# Notebook: a Minibinder Against a Bacterial Antitoxin

Target, a bacterial antitoxin: MDAISYSTARANLANTMNRVCEDHEPLIITRNGQQSVVMLSLEDFTALEETAYLLRNPANAKRLLAAMEQLGAGHGVERKLVE

Starting binder: FLRELQPELPIILALLVRATPEDADEVVEQVAERVHEMRRRFRRHLRRARSPEERARIRRNFSNFLGAVEGLLDDHAEEYGLDPEAAKAKLYEQ

Here is the predicted structure of the unmutated complex.
């Protein structure tokens, strides 16, 4: 996970936000002598919250894990793609 | 592109889990709209691809994503007795 200083983030806030959202990679913002924070896209934060919600129910957790496996390692099914 | 698709699965499943018989059609439309946005990103990634191998990977990513969403719709349609093929058809309407 990359880190940038508070001063850099402040000077380039819009570009920093665009980068975080487009790349889907959280960014640490550091400040001298202060606690650091993480910037992440609202979409990624929402996904984390929904994942936590789903994992409270074993049936939903099983469905989510199956979907994630299909996304990462699906085999043999050609879908009609609309390019 | 895989990183853009991964967050969609928990979001889509949560929409389906919260659905009721009264709003099920609206929820399916919301799922379809999210897939439509991912299809727009899929097309953008294809335009930016620099090799046949990268294009193949992008196609595989989206094909797998569609399969995952269809599986979630199948599971949810069983719970409400909805026609899963009608719901899946909405993923391909543009």
């Amino acid at each position: 996970m990359d880190a940038i200083s508070y001063s850099t983030a402040r000077a380039n806030l819009a570009n920093t936000m665009n980068r975080v959202c487009e790349d889907h990679e959280p960014l640490i913002i550091t400040r001298n002598g202060q606690q650091s924070v993480v910037m992440l896209s609202l979409e990624d934060f929402t996904a984390l919250e929904e994942t936590a919600y789903l994992l409270r129910n074993p049936a939903n957790a099983k469905r989510l894990l199956a979907a994630m496996e299909q996304l990462g390692a699906g085999h043999g099914v050609e879908r009609k793609l609309v390019e | 592109f895989l990183r853009e698709l991964q967050p969609e699965l928990p979001i889509i499943l949560a929409l389906l889990v919260r659905a009721t018989p009264e709003d099920a059609d609206e929820v399916v439309e919301q799922v379809a709209e999210r897939v439509h946005e991912m299809r727009r990103r899929f097309r953008r990634h294809l335009r930016r691809a620099r090799s046949p191998e990268e294009r193949a990977r992008i196609r595989r990513n989206f094909s797998n994503f569609l399969g995952a969403v269809e599986g979630l719709l199948d599971d949810h349609a069983e719970e409400y007795g909805l026609d899963p093929e009608a719901a899946k058809a909405k993923l391909y309407e543009q």

Everything said here about structure or binding comes from computation; none of it has been measured.

## Trial 1: L66K

The first candidate carries one substitution in binder helix 3. In the starting design, Leu66 packs against target Arg79. With lysine there, the candidate is disfavored by the calculation, and the start remains the running best. Lys66 holds no steady contact with the target, and binder Arg39 and Phe42 lose their packing on target Val82, Leu81 and Glu83. A likely reason is charge: lysine brings a positive group to a spot beside the positive Arg79, where a greasy side chain had been.

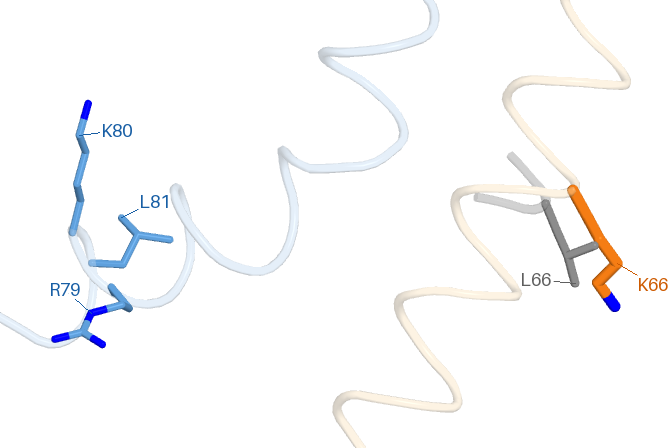
Close-up of L66K near target Arg79, Lys80 and Leu81, with the old side chain in gray, the new one in orange and the target's residues in blue. Here and below, any dashes link polar atoms that lie close in one sampled model; some don't hold up in repeat predictions, and the text doesn't count them.

## Trial 2: E4Q, I11K, L13Y, E33R

Three of these substitutions lie in helix 1 and one in helix 2. Glu4 sits at the edge of target His24, Ile11 packs on Thr46 and Ala47, and Leu13 fills a pocket formed by target Leu54, Arg63 and Leu64. Glu33 touches nothing on the target. The calculation strongly disfavors the candidate, so the start is kept. The model finds no dependable placement for this binder, which leaves no contacts to interpret and no way to divide the blame among the four changes.

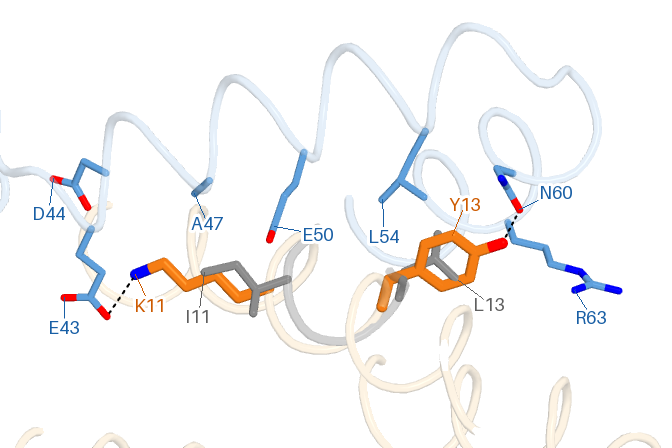
Close-up of L13Y and I11K near target Glu43, Asp44, Ala47, Glu50, Leu54, Asn60 and Arg63.

## Trial 3: R43L, R59V, N64M, D75Q

In the running best, the Arg43 side chain hydrogen-bonds to the backbone of target Val82 and packs on Glu83. Arg59 packs on Leu81 and forms a salt bridge with Glu83. The Asn64 side chain hydrogen-bonds to the backbone of Leu71, and Asp75 packs on Arg63. With all four replaced, the candidate is strongly disfavored by the calculation and is set aside.

Leu43 finds no steady partner, Val59 keeps only Leu81, and Gln75 just grazes Arg63. Met64 packs on Leu71, Gly74 and Glu78, but its side chain cannot make asparagine's hydrogen bond. One plausible contributor is the removal of two positive charges beside the negative Glu83, though the candidate cannot separate the four effects.

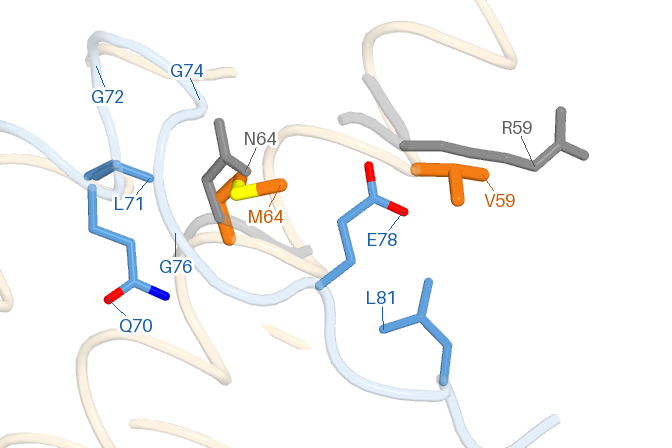
Close-up of N64M and R59V near target Gln70, Leu71, Gly72, Gly74, Gly76, Glu78 and Leu81.

## Trial 4: E8K, L13F, A14F, Y92V

Glu8 lies near target Glu43, a like charge. Leu13 packs on Leu54, Arg63 and Leu64, Ala14 packs on Glu50, and Tyr92, in helix 4, packs on Lys80. The combined candidate is strongly disfavored by the calculation; the start stays in place.

The new side chains do make contacts. Lys8 forms a salt bridge with Glu43, Phe13 adds Asn60 to leucine's partners, and Phe14 reaches Tyr53 as well as Glu50. Val92, however, only brushes Val82, while Pro10 loses Ala47 and Ile11 loses Thr46. Perhaps the two bulky rings crowd helix 1 and disturb its neighbors, but no single change can be held responsible.

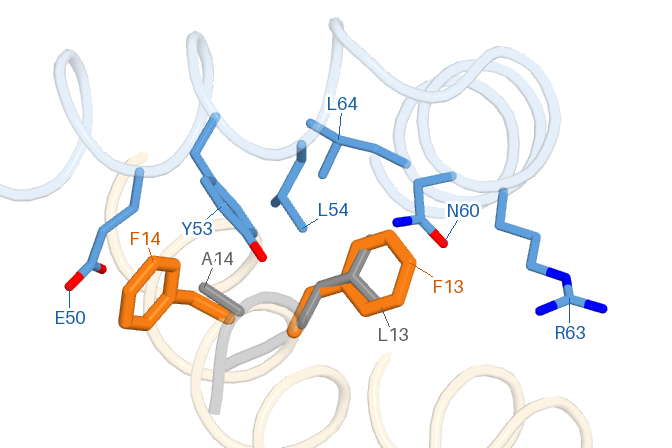
Close-up of L13F and A14F near target Glu50, Tyr53, Leu54, Asn60, Arg63 and Leu64.

## Trial 5: R39K

Arg39, in helix 2, packs on target Val82. Replacing it with lysine is neither favored nor disfavored by the calculation, and the running best does not change. Lys39 has no steady contact. Elsewhere, Ser63 gains a backbone-to-backbone hydrogen bond with Val77, while Glu70 loses its salt bridge with Arg79. The substitution keeps the positive charge, which may be part of why it is tolerated.

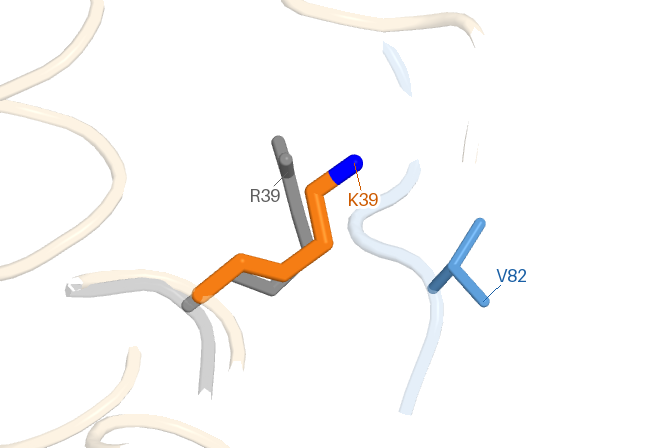
Close-up of R39K near target Val82.

## Trial 6: L66I

This candidate returns to Leu66, which packs on target Arg79 in the running best. Isoleucine makes no clear difference: the change is neither favored nor disfavored, and the start is retained. Ile66 packs on Val77 instead, and Tyr92 now covers Arg79. Both residues are greasy and of similar size, which probably explains the even result.

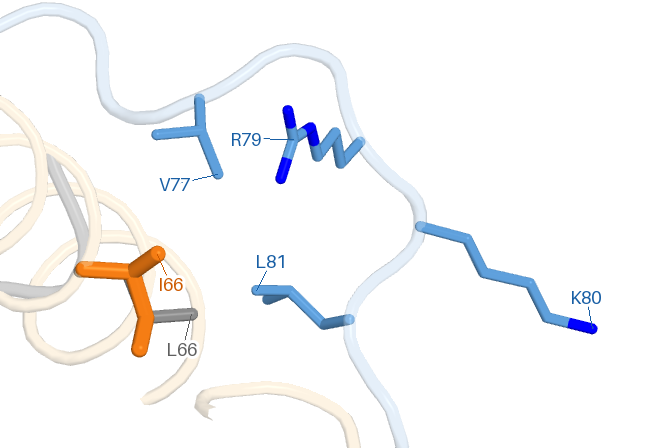
Close-up of L66I near target Val77, Arg79, Lys80 and Leu81.

## Trial 7: E4D

Glu4, near the start of helix 1, makes only marginal contact with target His24. Shortened to aspartate, it gives a candidate that is favored by the calculation, and E4D is carried forward as the new running best. Asp4 forms a hydrogen bond with His24. That gain comes despite lost packing by Phe62 on Leu81 and Leu66 on Arg79. The shorter acidic side chain appears to suit His24 better.

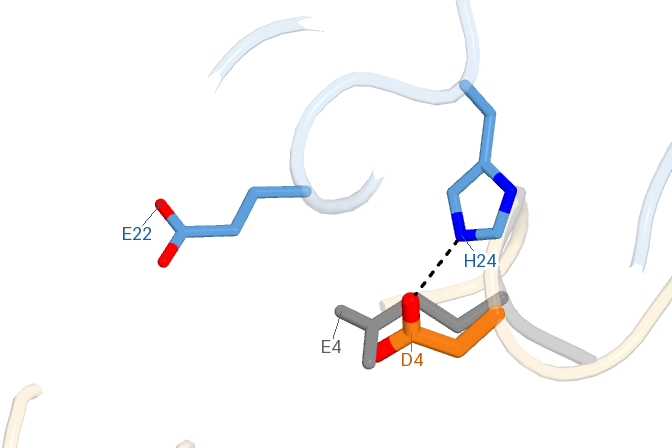
Close-up of E4D near target Glu22 and His24.

## Trial 8: P10A, I11V, R41N, S63K

Pro10 packs on target Ala47, Thr51 and Leu64, and Ile11 on Thr46 and Ala47. Arg41 forms a salt bridge with Glu43. Ser63 pairs with Val77 backbone to backbone and also hydrogen-bonds to that backbone through its side chain. The calculation strongly disfavors this combination, so the E4D design is kept.

Ala10 makes only faint contacts, Val11 keeps Ala47, and Asn41 has no steady partner. Lys63 packs on Gly76, Val77 and Leu81 but retains only the backbone pairing. Losing the attraction between Arg41 and Glu43 may matter, as may the smaller side chain at position 10; the trial does not separate them.

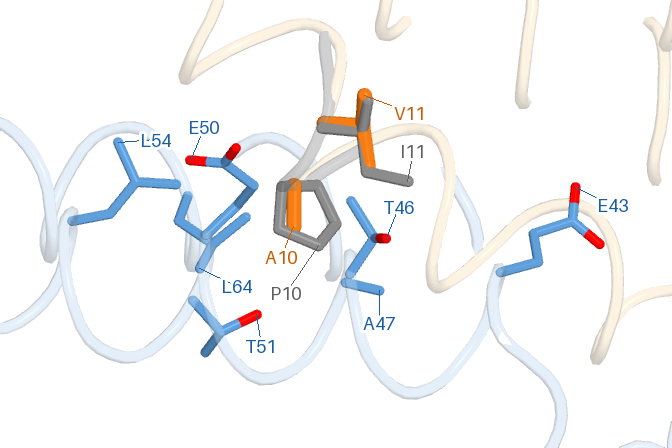
Close-up of P10A and I11V near target Glu43, Thr46, Ala47, Glu50, Thr51, Leu54 and Leu64.

## Trial 9: I11V

Here the helix 1 substitution stands alone. Ile11 packs on target Thr46 and Ala47. Valine is neither favored nor disfavored by the calculation, and the running best stands. Val11 keeps Thr46, and neighboring Pro10 gains packing on Glu50. Valine is only slightly smaller and just as greasy, so near-equivalence is unsurprising.

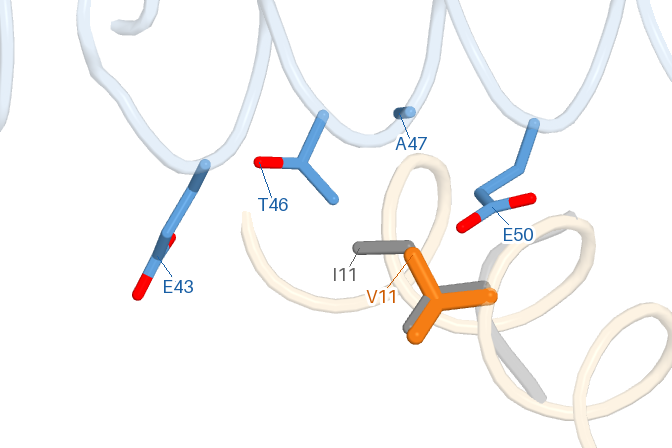
Close-up of I11V near target Glu43, Thr46, Ala47 and Glu50.

## Trial 10: I11L, R59Y, N64L, E79P

Ile11 packs on Thr46 and Ala47, while Arg59 packs on Leu81 and pairs with Glu83. The Asn64 side chain hydrogen-bonds to the backbone of target Leu71 and Gly76. Glu79 forms a salt bridge with Arg63. Together the replacements are strongly disfavored by the calculation, and the candidate is dropped.

Leu11 keeps both old contacts. Tyr59 retains Leu81 but not the salt bridge, Leu64 packs widely without asparagine's hydrogen bonds, and Pro79 touches nothing steadily. The loss of two charge pairs is a reasonable suspect, shared among changes that were made together.

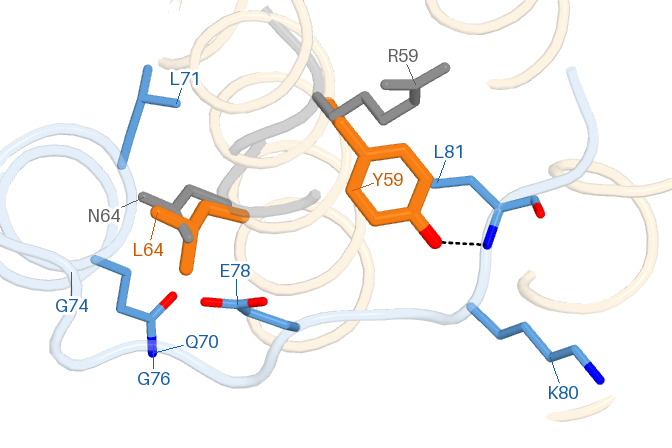
Close-up of N64L and R59Y near target Gln70, Leu71, Gly74, Gly76, Glu78, Lys80 and Leu81.

## Trial 11: Q6E, I11V, G71N, Y80H

Gln6 packs on target Met68 and Leu71, and Ile11 on Thr46 and Ala47. Gly71 and Tyr80, both in helix 3, have no steady target contact. The combination is favored by the calculation, and all four substitutions join E4D in the new running best.

Glu6 keeps the packing of Gln6, Val11 touches its surroundings lightly, Asn71 grazes Gln70, and His80 remains without a contact. Pro10 gains Glu50, Val17 gains Leu54 and Ser63 gains Leu81, while Glu79 loses its salt bridge with Arg63. I11V alone was neutral, so the gain probably depends on the other changes or on the combination. The contacts do not settle which.

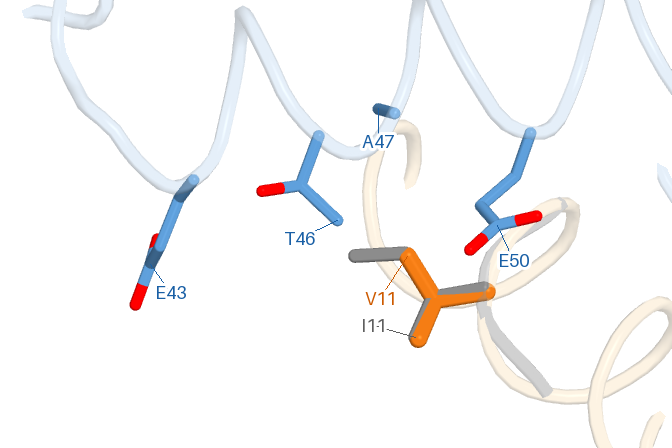
Close-up of I11V near target Glu43, Thr46, Ala47 and Glu50.

## Trial 12: Q94N

Gln94, the last residue of the binder, makes slight contact with target Val82. Asparagine is neither favored nor disfavored here, and the running best is unchanged. The shorter Asn94 loses even that slight contact, which suggests the chain end contributes little.

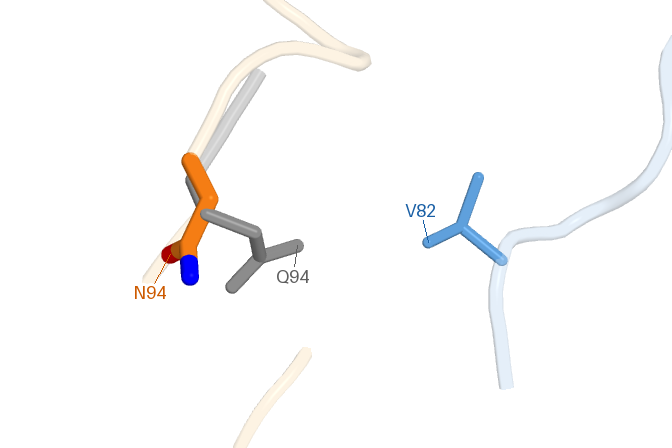
Close-up of Q94N near target Val82.

## Trial 13: D4E

This candidate puts glutamate back at position 4, where Asp4 hydrogen-bonds to target His24. It is disfavored by the calculation, and aspartate stays. Glu4 still packs on His24 but no longer forms the hydrogen bond. Charge is the same in both residues, so the difference more likely lies in side-chain length.

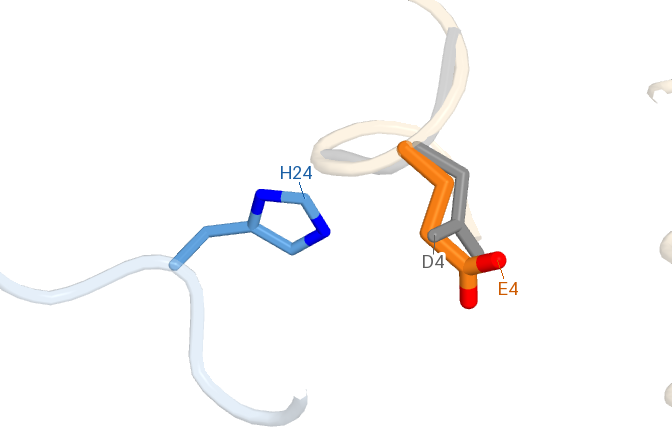
Close-up of D4E near target His24.

## Trial 14: E29D

Glu29, in helix 2, has no steady contact with the target. Aspartate is neither favored nor disfavored by the calculation, and the running best carries on. Asp29 has no contact either, so a flat result fits a conservative change away from the interface.

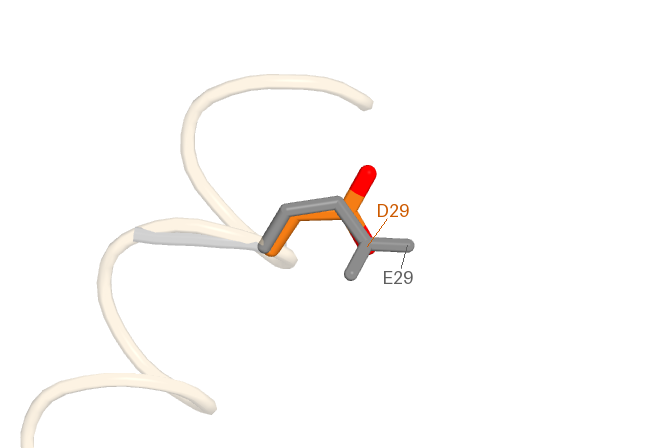
Close-up of E29D, with no target residue close enough to be drawn.

## Trial 15: P7A, V11K, F42Y, L66I

Pro7 and Val11 both make light contacts along helix 1, Pro7 with His24, Glu43, Asp44 and Ala47, and Val11 with Thr46, Ala47 and Glu50. Phe42 packs on Leu81 and Glu83, and Leu66 on Val77. The candidate is disfavored by the calculation and not carried forward.

Ala7 keeps less contact, Lys11 packs on Thr46, Tyr42 holds Leu81 but not Glu83, and Ile66 only skims Arg79. Arg39 also loses a hydrogen bond to the Leu81 backbone. L66I was neutral alone in the starting design, so the penalty may lie elsewhere, but the contacts single out no cause.

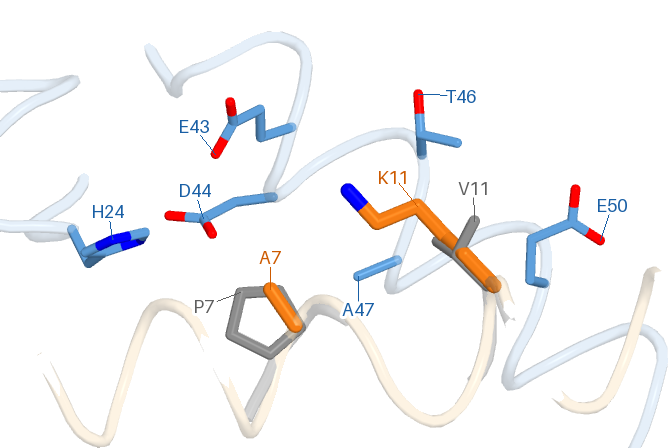
Close-up of V11K and P7A near target His24, Glu43, Asp44, Thr46, Ala47 and Glu50.

## Trial 16: R3A, P7L, P10A, L66M

Arg3 packs on target His24, forms a salt bridge with Glu25 and hydrogen-bonds to the Asp23 backbone. Pro7 makes light contacts, Pro10 packs on Ala47, Glu50, Thr51 and Leu64, and Leu66 packs on Val77. This set is strongly disfavored by the calculation, leaving the running best as it was.

Ala3 has no steady contact, Leu7 packs on Ala47 and Leu48, Ala10 keeps only Thr51, and Met66 retains Val77. Asp4 also loses its hydrogen bond to His24. The missing positive charge opposite Glu25 is a likely contributor, though not an isolated one.

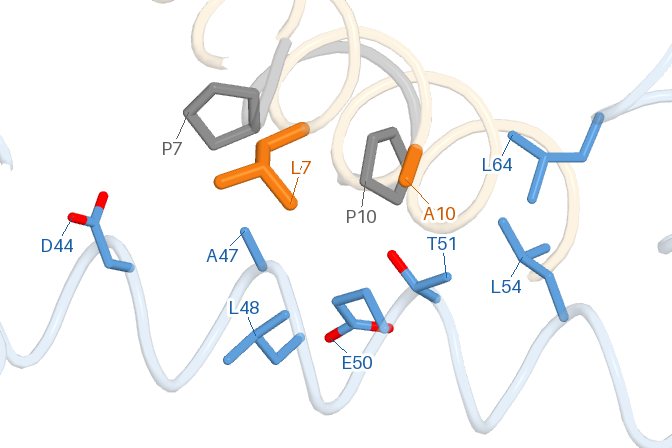
Close-up of P10A and P7L near target Asp44, Ala47, Leu48, Glu50, Thr51, Leu54 and Leu64.

## Trial 17: E8A

Glu8 sits near target Glu43, with like charges facing each other. Alanine removes that charge, yet the candidate is neither favored nor disfavored by the calculation, and Glu8 is kept. Ala8 has no steady contact. The repulsion is probably weak in this model.

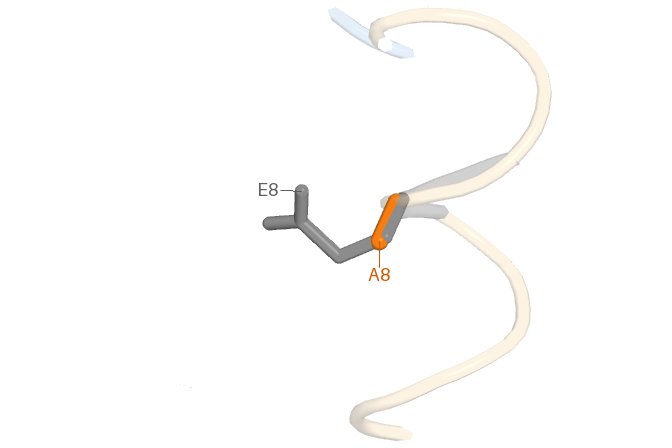
Close-up of E8A, with no target residue close enough to be drawn.

## Trial 18: L13D, R41H, F62V, N64L

Leu13 packs on target Leu54, Arg63 and Leu64, and Arg41 pairs with Glu43. Phe62 lightly touches Leu81, and the Asn64 side chain hydrogen-bonds to the backbone of Leu71 and Gly76. The candidate is strongly disfavored by the calculation and goes no further. The model cannot place it reliably, so new contacts cannot be read. A charged aspartate in place of a greasy leucine is a plausible problem, but not a proven one.

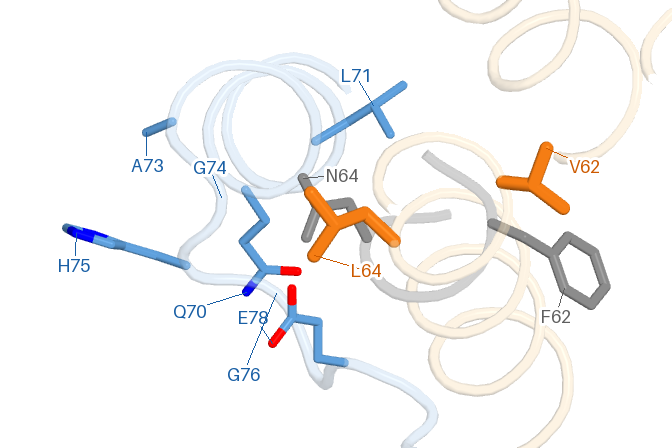
Close-up of N64L and F62V near target Gln70, Leu71, Ala73, Gly74, His75, Gly76 and Glu78.

## Trial 19: L9I, L46G, N64E, Y92M

Leu9 packs on target Ala67, Met68 and Leu71, Leu46 on Glu83, and Tyr92 on Arg79. Asn64 again hydrogen-bonds to the Leu71 and Gly76 backbone. Made together, the changes are disfavored by the calculation, and the running best holds.

Ile9 keeps only Met68, while Gly46 and Met92 have no steady contact. Glu64 shifts its hydrogen bonds to the backbone of Gly74 and His75. Less packing overall is the likeliest reason, with no one substitution isolated.

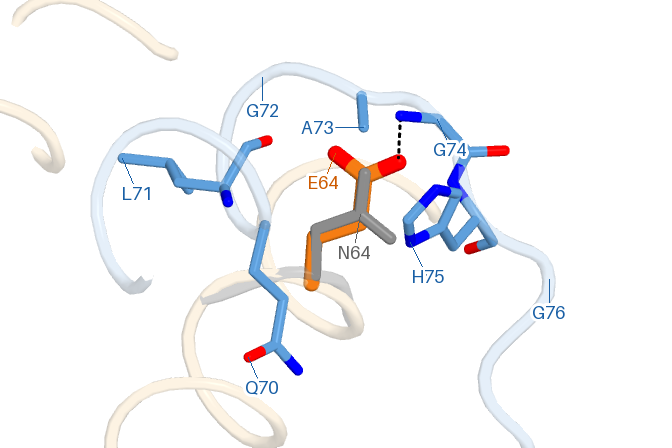
Close-up of N64E near target Gln70, Leu71, Gly72, Ala73, Gly74, His75 and Gly76.

## The best design

The overall best is the candidate from Trial 11, which combines E4D, Q6E, I11V, G71N and Y80H. It is strongly favored over the start by the calculation, and the model is confident in its placement.

Final binder: FLRDLEPELPVILALLVRATPEDADEVVEQVAERVHEMRRRFRRHLRRARSPEERARIRRNFSNFLGAVENLLDDHAEEHGLDPEAAKAKLYEQ

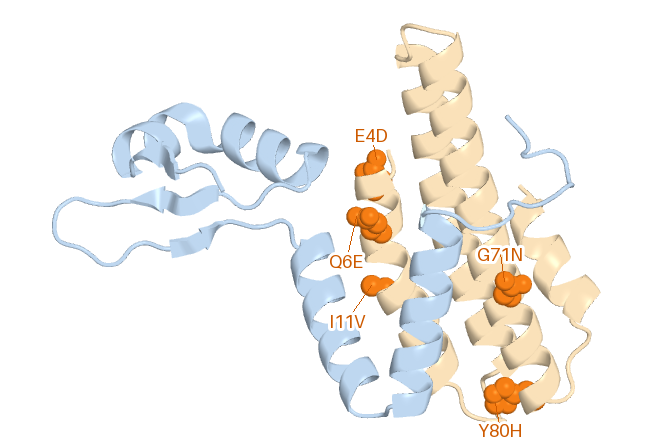
The whole final complex, with the target in pale blue, the binder in pale orange and the side chains that differ from the start as orange spheres.

## What this target wants from a binder

The clearest lesson is at position 4. The predictions favor aspartate beside target His24, and the swap was examined alone in both directions. Position 66 favors a greasy side chain: leucine and isoleucine are equivalent when compared singly, while lysine is penalized. At position 11, isoleucine and valine are interchangeable, and lysine appears only in groups that fare badly.

Helix 1 supplies the greasy face, with Leu9, Pro10 and Leu13 lying against target Ala47, Leu54, Leu64, Ala67, Met68 and Leu71. Every replacement tried at these three positions belongs to a disfavored group, so keeping them is prudent rather than proven.

The target also offers acidic residues. Binder Arg3, Arg41 and Arg59 pair with target Glu25, Glu43 and Glu83, and Arg43 packs on Glu83. Candidates that lose any of these arginines are disfavored, always alongside other changes. Asn64, whose side chain bonds to the target backbone, follows the same pattern with methionine, leucine and glutamate.

Positions 8, 29, 39 and 94 tolerate the single substitutions tried there. What the predictions advise against is a positive charge at position 66, and, with less certainty, giving up the arginines or altering the greasy face of helix 1.